The target is a hemoglobin-like protein from Corynebacterium callunae. The site is a hydrophobic patch formed by several helices and a loop, with polar and charged residues around its rim. The binder is a 90-residue miniprotein. All structures and binding outcomes here are predictions, with no measured affinities behind them.

Target sequence: MTVPENFYDAVGGEETFSLIVHRFYEQVRTDDILGPMYPPDDWEGAEQRLKMFLAQYWGGPSDYSEQRGHPRLRMRHAHFPIGVTAAQRWLELMDKAMQDVDITPEQHEAIWDHMLRVADMLINSNPDPHEKR

Starting binder: PFYLSEEEMREVREALEALWPYIYRELVLFFPDLTVEDAVEAFREGYPDSLRVLKKVIEYRLKNMDEEKRRKAERLIELIDRILAAVAAQ

Co-folded model of the target and the binder:
């Protein structure tokens, strides 16, 4: 008898994260703010990478870390800004993607709170009083 | 533009590689295709938008780093600030 010992298994594993990420990218593909931020010919790759990251983050397979050393086609420049508008849209589409997922309210809150903390850290949270030097 | 010397760029790469396990989680949630090579390139080219994001993530994770990693992180922040100042002066 196997009992889930980590959060990933408890929320439904790959099925849950595949569903969330698929729903998210279905929206992103046609979004006027987020869509242009992605390579137009690698949506399947973008979907797979986010799925693998979330799975690993919550205790699932280590595929994301194991695949980071492989060459990939990428956008040619190292611009990766995120502003308030893009982060808010990202959260809006992710919120819709997580609707009606078969997980408990506590599980939903855990996943969502992580995403909120990252977004807040990137756009508004700045504990460094010397940032403006 | 040449913001950092080749020796400084080697130092940046070494530090970013050492720090990547600490900072990638905040970066790749929104930029799942991002690699350490992209971060190195941001330093090389002096991209202020990317460098500001890197600085914020490094600062956020400072408290999770041991003393050796923290010194590397503080060095990266110093170099970012130098590049941002140089870009602003143009």

At the outset, the binder's first helix lays Leu29 and Phe30 against target residues including Trp90 and Val118. Its next loop and third helix gather around the target's Phe80. Each mutant is made from, and compared with, the best design so far.

The first mutant, Glu45→Arg with Lys56→Arg, is predicted to improve binding. Position 45, in the second helix, makes no lasting target contact either way. In the third helix, Lys56 only grazes the target's Met121, whereas arginine rests against Met121 and Ser125. Its broader tip may help, but the mutations are not tested separately. Both are carried forward.

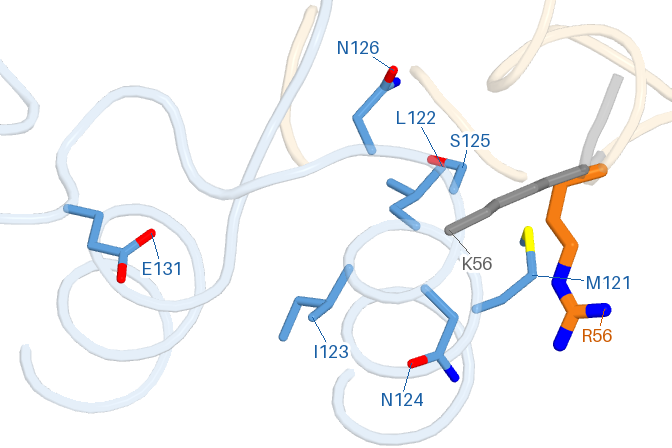
Lys56→Arg near target Met121 and Ser125, with the old side chain gray, the new one orange and target residues blue. The close-ups each come from a single predicted structure, whose polar contacts are dashed; some don't hold up in repeat predictions, and the text doesn't count them.

Val28→Gly, in the first helix, is expected to help. Valine leans on the target's Phe53, which glycine hardly reaches, but its neighbors rearrange. Binder Tyr24 replaces Arg25 against Phe53, Glu26 forms a salt bridge with target Arg117, and Leu27 meets target Phe80. Despite some lost contacts, removing the side chain seems to let the helix settle better. Gly28 stays.

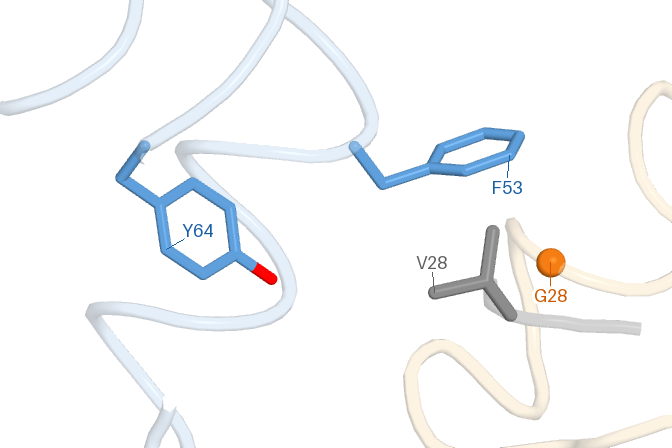
Val28→Gly beside target Phe53 and Tyr64.

Asp33→Glu with Tyr47→Phe leaves predicted binding essentially unchanged. Both are loop positions. The longer acid keeps the salt bridge to the target's Arg49, while Phe47 loses tyrosine's contact with target Ala78 and only brushes His79. These conservative swaps appear to be tolerated, and neither is kept.

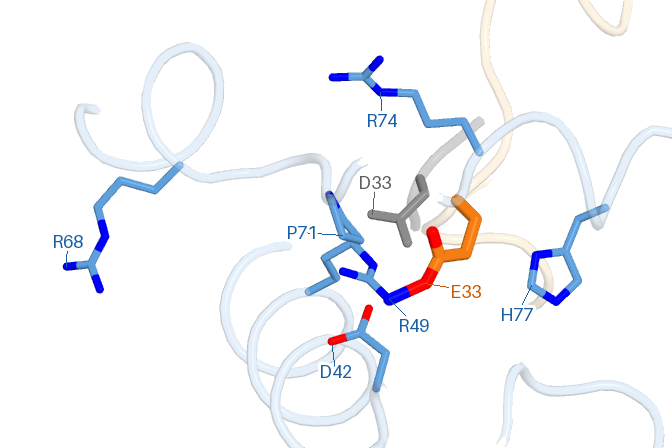
Asp33→Glu with target Arg49, Arg74 and His77.

For Asp49→Arg with Val53→Ile, both in the third helix, the predicted effect is positive. Aspartate touches only the target's Pro81. Arginine also reaches Asn126, Glu131 and Arg133, hydrogen bonding to the backbone of the last two. Ile53 meets the same target residues as valine: Phe80, Pro81 and Leu122. A long, positive side chain engaging the target's tail near Glu131 is the likelier source of the gain. Both mutations are adopted.

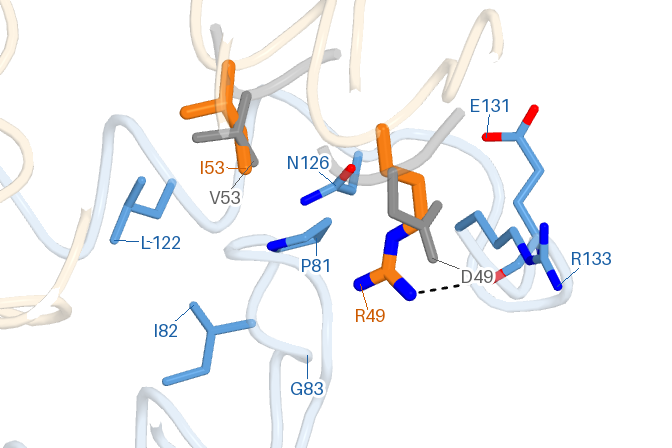
Asp49→Arg and Val53→Ile with target Pro81, Leu122, Asn126, Glu131 and Arg133.

Tyr3→Phe with Ile53→Val is predicted to improve binding. Position 3, in the opening loop, has no persistent target contact. The restored valine keeps target Phe80 and Leu122 but gives up Pro81, which binder Phe31 now touches. The contacts do not clearly explain the gain, though isoleucine is evidently dispensable. This becomes the best design so far.

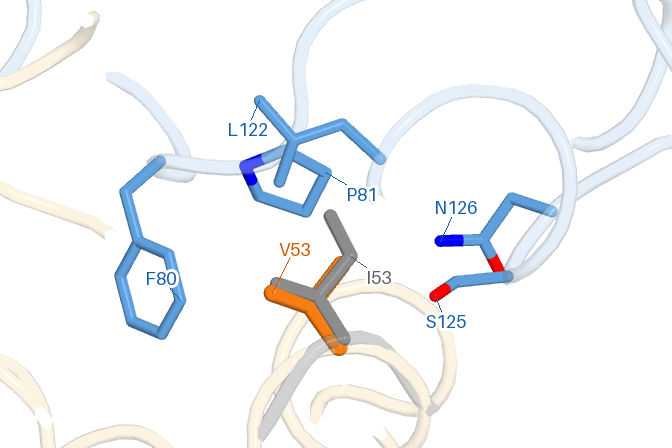
Ile53→Val among target Phe80, Pro81 and Leu122.

Phe31→Tyr with Arg49→Glu is expected to hurt badly. In the loop after the first helix, Tyr31 retains phenylalanine's contacts with target Phe80, Pro81, Ile82 and Leu122, and adds hydrogen bonds to the target's backbone. Glu49 keeps Pro81 and Asn126 but loses Glu131 and Arg133, and binder Arg52 loses its salt bridge to Glu131. The new hydrogen bonds do not rescue the pair, which is dropped.

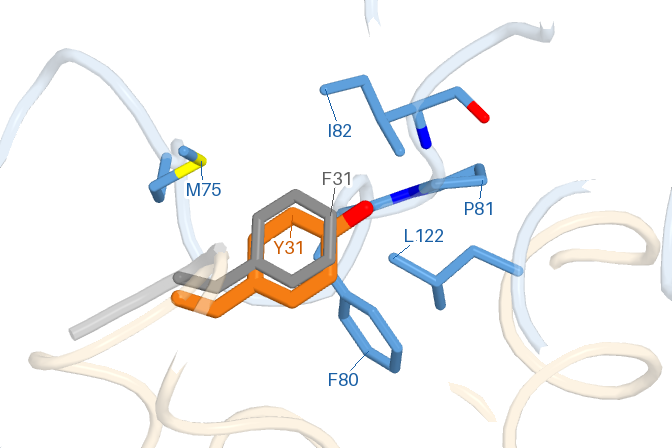
Phe31→Tyr beside target Phe80, Pro81, Ile82 and Leu122.

With Arg49→Glu alone, the predicted effect is negative. The same links to the target's tail disappear, plausibly because a shorter, acidic side chain is a poor partner for Glu131. The setback is smaller than with Tyr31 present, suggesting that tyrosine adds its own cost, perhaps by placing a hydroxyl in a snug, oily spot. Arg49 remains.

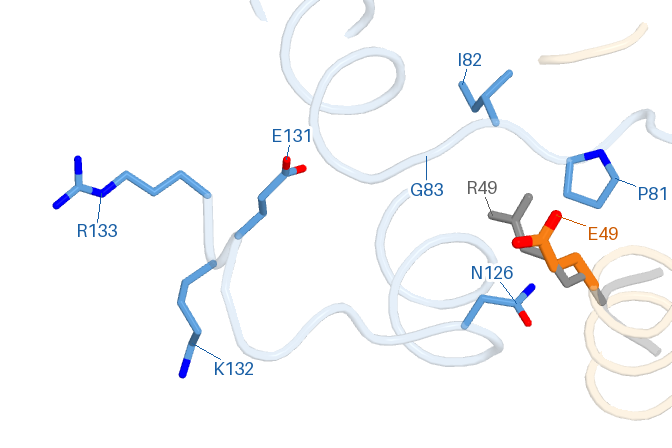
Arg49→Glu with target Pro81, Asn126, Glu131 and Arg133.

Arg52→Met with Val57→Leu, both in the third helix, is predicted to impair binding severely. Arg52 hydrogen bonds to the target's Ser125 backbone and Asn126, and pairs with Glu131. Methionine can do little more than lie against Ser125 and Pro127. Since Leu57 keeps valine's contact with target Met121, the lost polar network is the stronger suspect. Neither mutation is retained.

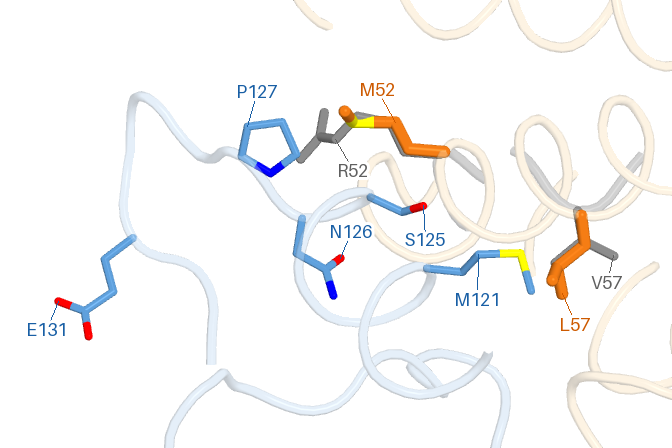
Arg52→Met and Val57→Leu near target Met121, Ser125, Asn126 and Glu131.

Arg49→Trp has a strongly negative predicted effect. The ring spreads across target Pro81, Ile82, Gly83 and Ser125 through Pro127, but abandons Glu131 and Arg133. Binder Arg52 also loses its bonds to Asn126 and Glu131. Broad contact apparently cannot replace arginine's reach and charge, so tryptophan is discarded.

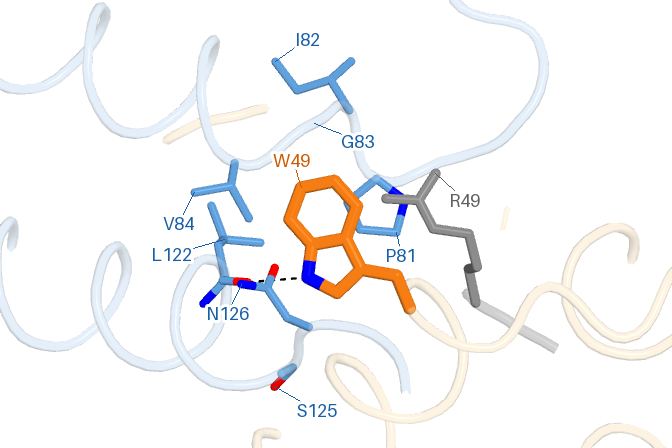
Arg49→Trp with target Pro81, Ile82, Gly83, Ser125 and Asn126.

Pro48→Asn with Arg49→Tyr is expected to hurt considerably. Pro48, at the start of the third helix, rests against the target's Arg133, while asparagine finds no steady partner. Tyr49 hydrogen bonds to Asn126 and the backbone of Ile82 and Leu122, yet misses Glu131 and Arg133. As with glutamate and tryptophan, the hold on the tail loosens, though either mutation could contribute here. Both are set aside.

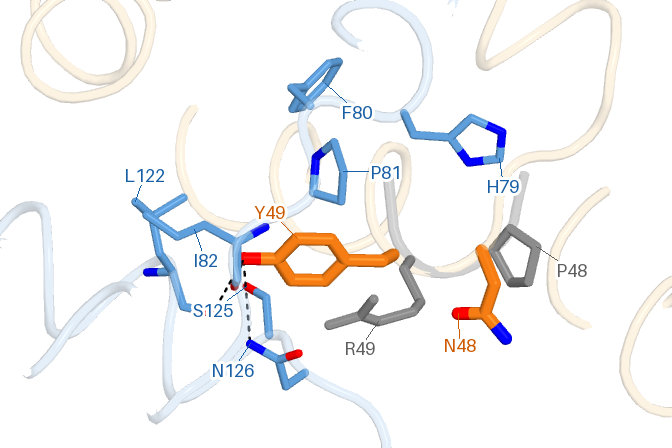
Arg49→Tyr and Pro48→Asn near target Pro81, Ile82, Leu122 and Asn126.

The predicted effect of Asp38→Asn with Val53→Leu is sharply negative. Neutralizing Asp38, in the second helix, trades a salt bridge with target Arg76 for a hydrogen bond to His77. Leu53 adds target Met121 and Ser125 to valine's contacts, while binder Arg49 and Arg52 lose their hydrogen bonds to Asn126. Lost charge, crowding by leucine, or both may be responsible, and neither mutation stays.

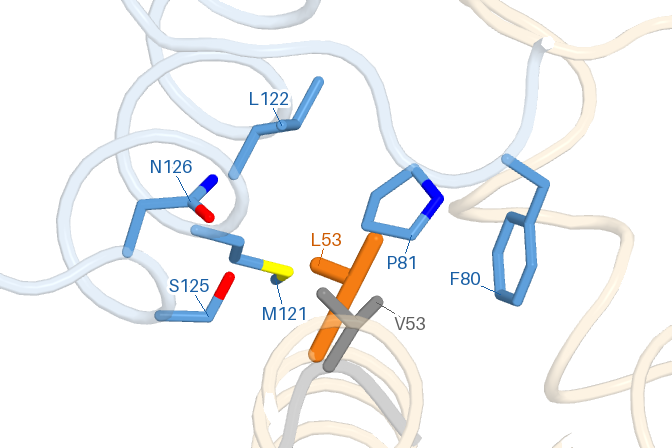
Val53→Leu among target Phe80, Met121, Leu122 and Ser125.

Leu29→Ile with Phe30→Asn is predicted to impair binding greatly. In the first helix, Ile29 keeps most of leucine's partners, exchanging target Val118 for Leu54. Phe30 fills a pocket lined by target Ile82, Ala87, Trp90, Val118, Ala119 and Leu122, of which asparagine touches only Val118. A small polar group probably leaves this greasy pocket underfilled. The pair is dropped.

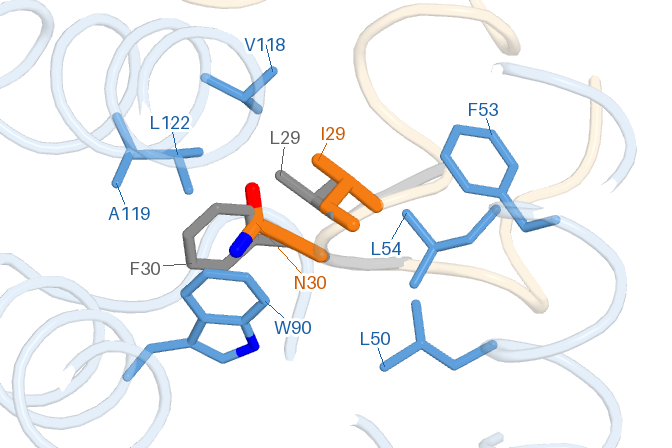
Leu29→Ile and Phe30→Asn with target Phe53, Trp90, Val118 and Leu122.

Glu26→Ser with Asp38→His is expected to hurt substantially. Binder Glu26 and Asp38 form salt bridges with target Arg117 and Arg76, respectively, whereas serine merely touches Met121 and histidine lies against His77. Binder Arg52 also parts from Glu131. The result fits a need for acids facing these target arginines, without showing which matters more. Both acids remain.

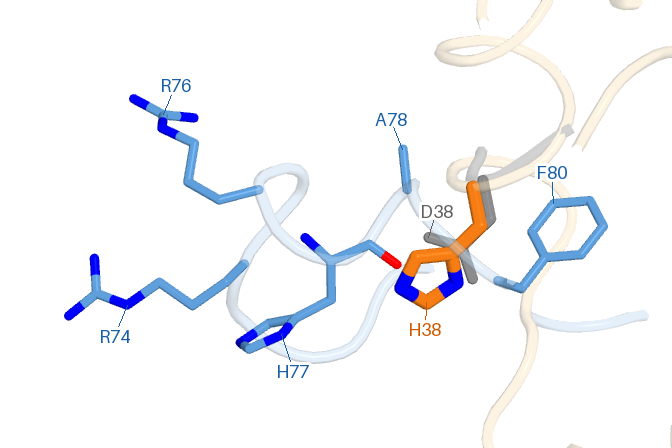
Asp38→His near target Arg74, Arg76 and His77.

For Arg25→Phe with Phe30→Ile, the predicted effect is heavily negative. Position 25, in the first helix, contacts the target's Tyr57 either way. Ile30 is hydrophobic and keeps Trp90, Val118, Ala119 and Leu122, but falls short of Ile82 and Ala87. This pocket seems to need size as well as hydrophobicity, although Phe25 may share the blame. Neither is adopted.

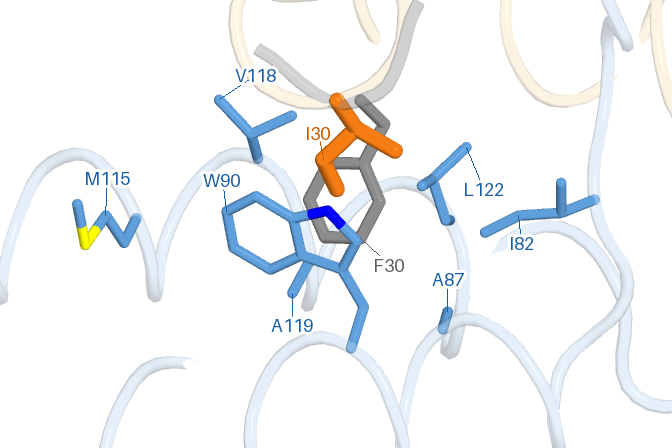
Phe30→Ile among target Ile82, Ala87, Trp90, Val118 and Leu122.

Pro48→Arg with Arg52→Pro is predicted to impair binding markedly. Arg48 loses proline's contact with target Arg133 and just skims Pro127. Pro52 touches Ser125 but has none of arginine's polar bonds, and binder Arg49 lets go of Asn126 and Glu131. Proline is comfortable at the start of a helix but may distort it a turn later. This mutant is also dropped.

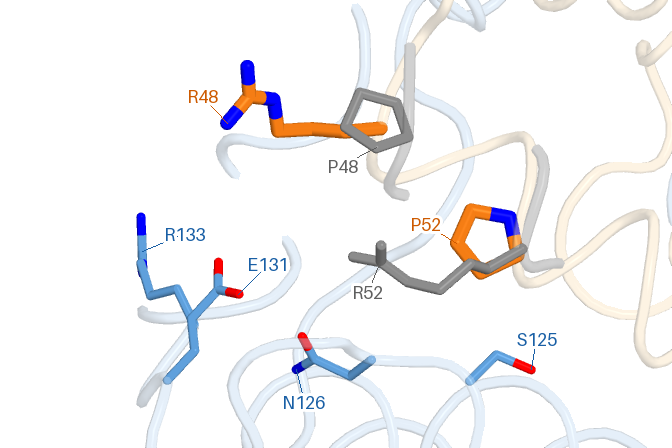
Arg52→Pro and Pro48→Arg with target Ser125, Asn126, Glu131 and Arg133.

Pro32→Ile with Leu34→Lys is expected to hurt a great deal. In the loop after the first helix, Pro32 sits against the target's Arg49 and Leu50, and Leu34 against Phe80. The mutant cannot be placed reliably on the target, so its contacts are unknown. A looser loop or a charge beside Phe80 could be the cause. The original residues stay.

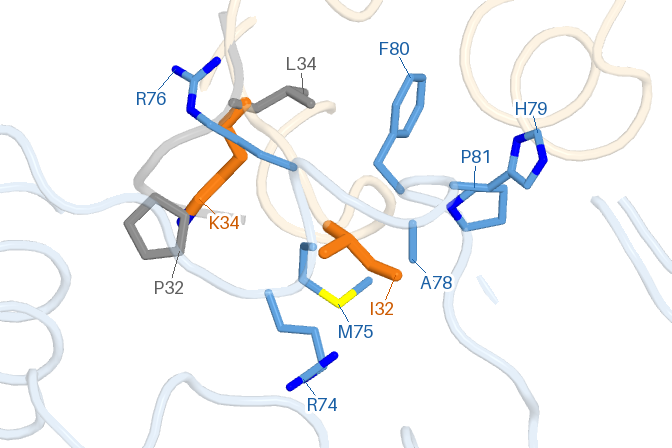
Pro32→Ile and Leu34→Lys, laid onto the earlier design's pose, near target Arg76, His79 and Phe80.

Phe3→Tyr with Arg56→Lys has a roughly neutral predicted effect. Position 3 still has no steady target partner. Lys56 keeps target Met121 and touches Ser125, but lacks arginine's hydrogen bond to the Asn124 backbone. Undoing these earlier mutations together costs nothing evident, which cautions against crediting either with the earlier gains. The best design so far is unchanged.

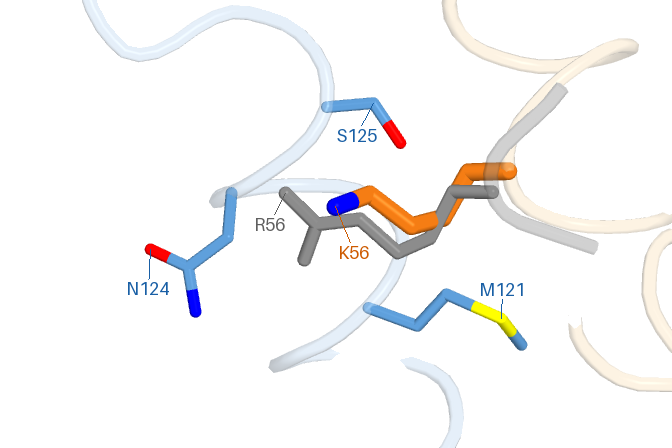
Arg56→Lys beside target Met121, Asn124 and Ser125.

The overall best is therefore the fifth mutant, carrying Tyr3→Phe, Val28→Gly, Glu45→Arg, Asp49→Arg and Lys56→Arg. It is predicted to bind far better than the starting design, with a confidently modelled interface.

Final binder: PFFLSEEEMREVREALEALWPYIYRELGLFFPDLTVEDAVEAFRRGYPRSLRVLKRVIEYRLKNMDEEKRRKAERLIELIDRILAAVAAQ

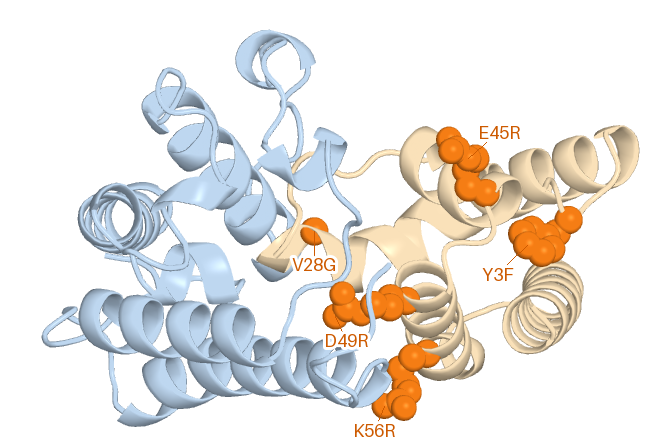
The final complex, with the target pale blue, the binder pale orange and side chains that differ from the start as orange spheres.

For this target, the predictions favor a well-fitted hydrophobic center. Binder Leu29 and a large ring at position 30 cover the region around target Trp90 and Val118. Binder Phe31, Leu34 and a compact Val53 surround target Phe80, with Pro32 in the connecting loop. Glycine is preferred to valine at binder position 28.

At the rim, they favor complementary charge. Binder Arg49 and Arg52, supported by Pro48, engage the target's Asn126, Glu131 and Arg133. Acids at binder positions 26, 33 and 38 face target Arg117, Arg49 and Arg76. Binder positions 3, 47 and 56 appear tolerant of conservative swaps.

The clearest things to avoid are glutamate or tryptophan at binder position 49. Paired mutations also argue against shrinking Phe30, adding a hydroxyl at 31, disturbing Pro32 and Leu34, replacing Arg52, putting leucine at 53 or neutralizing the rim acids. Extra contacts are not expected to help when they cost the binder its hold on the target's tail.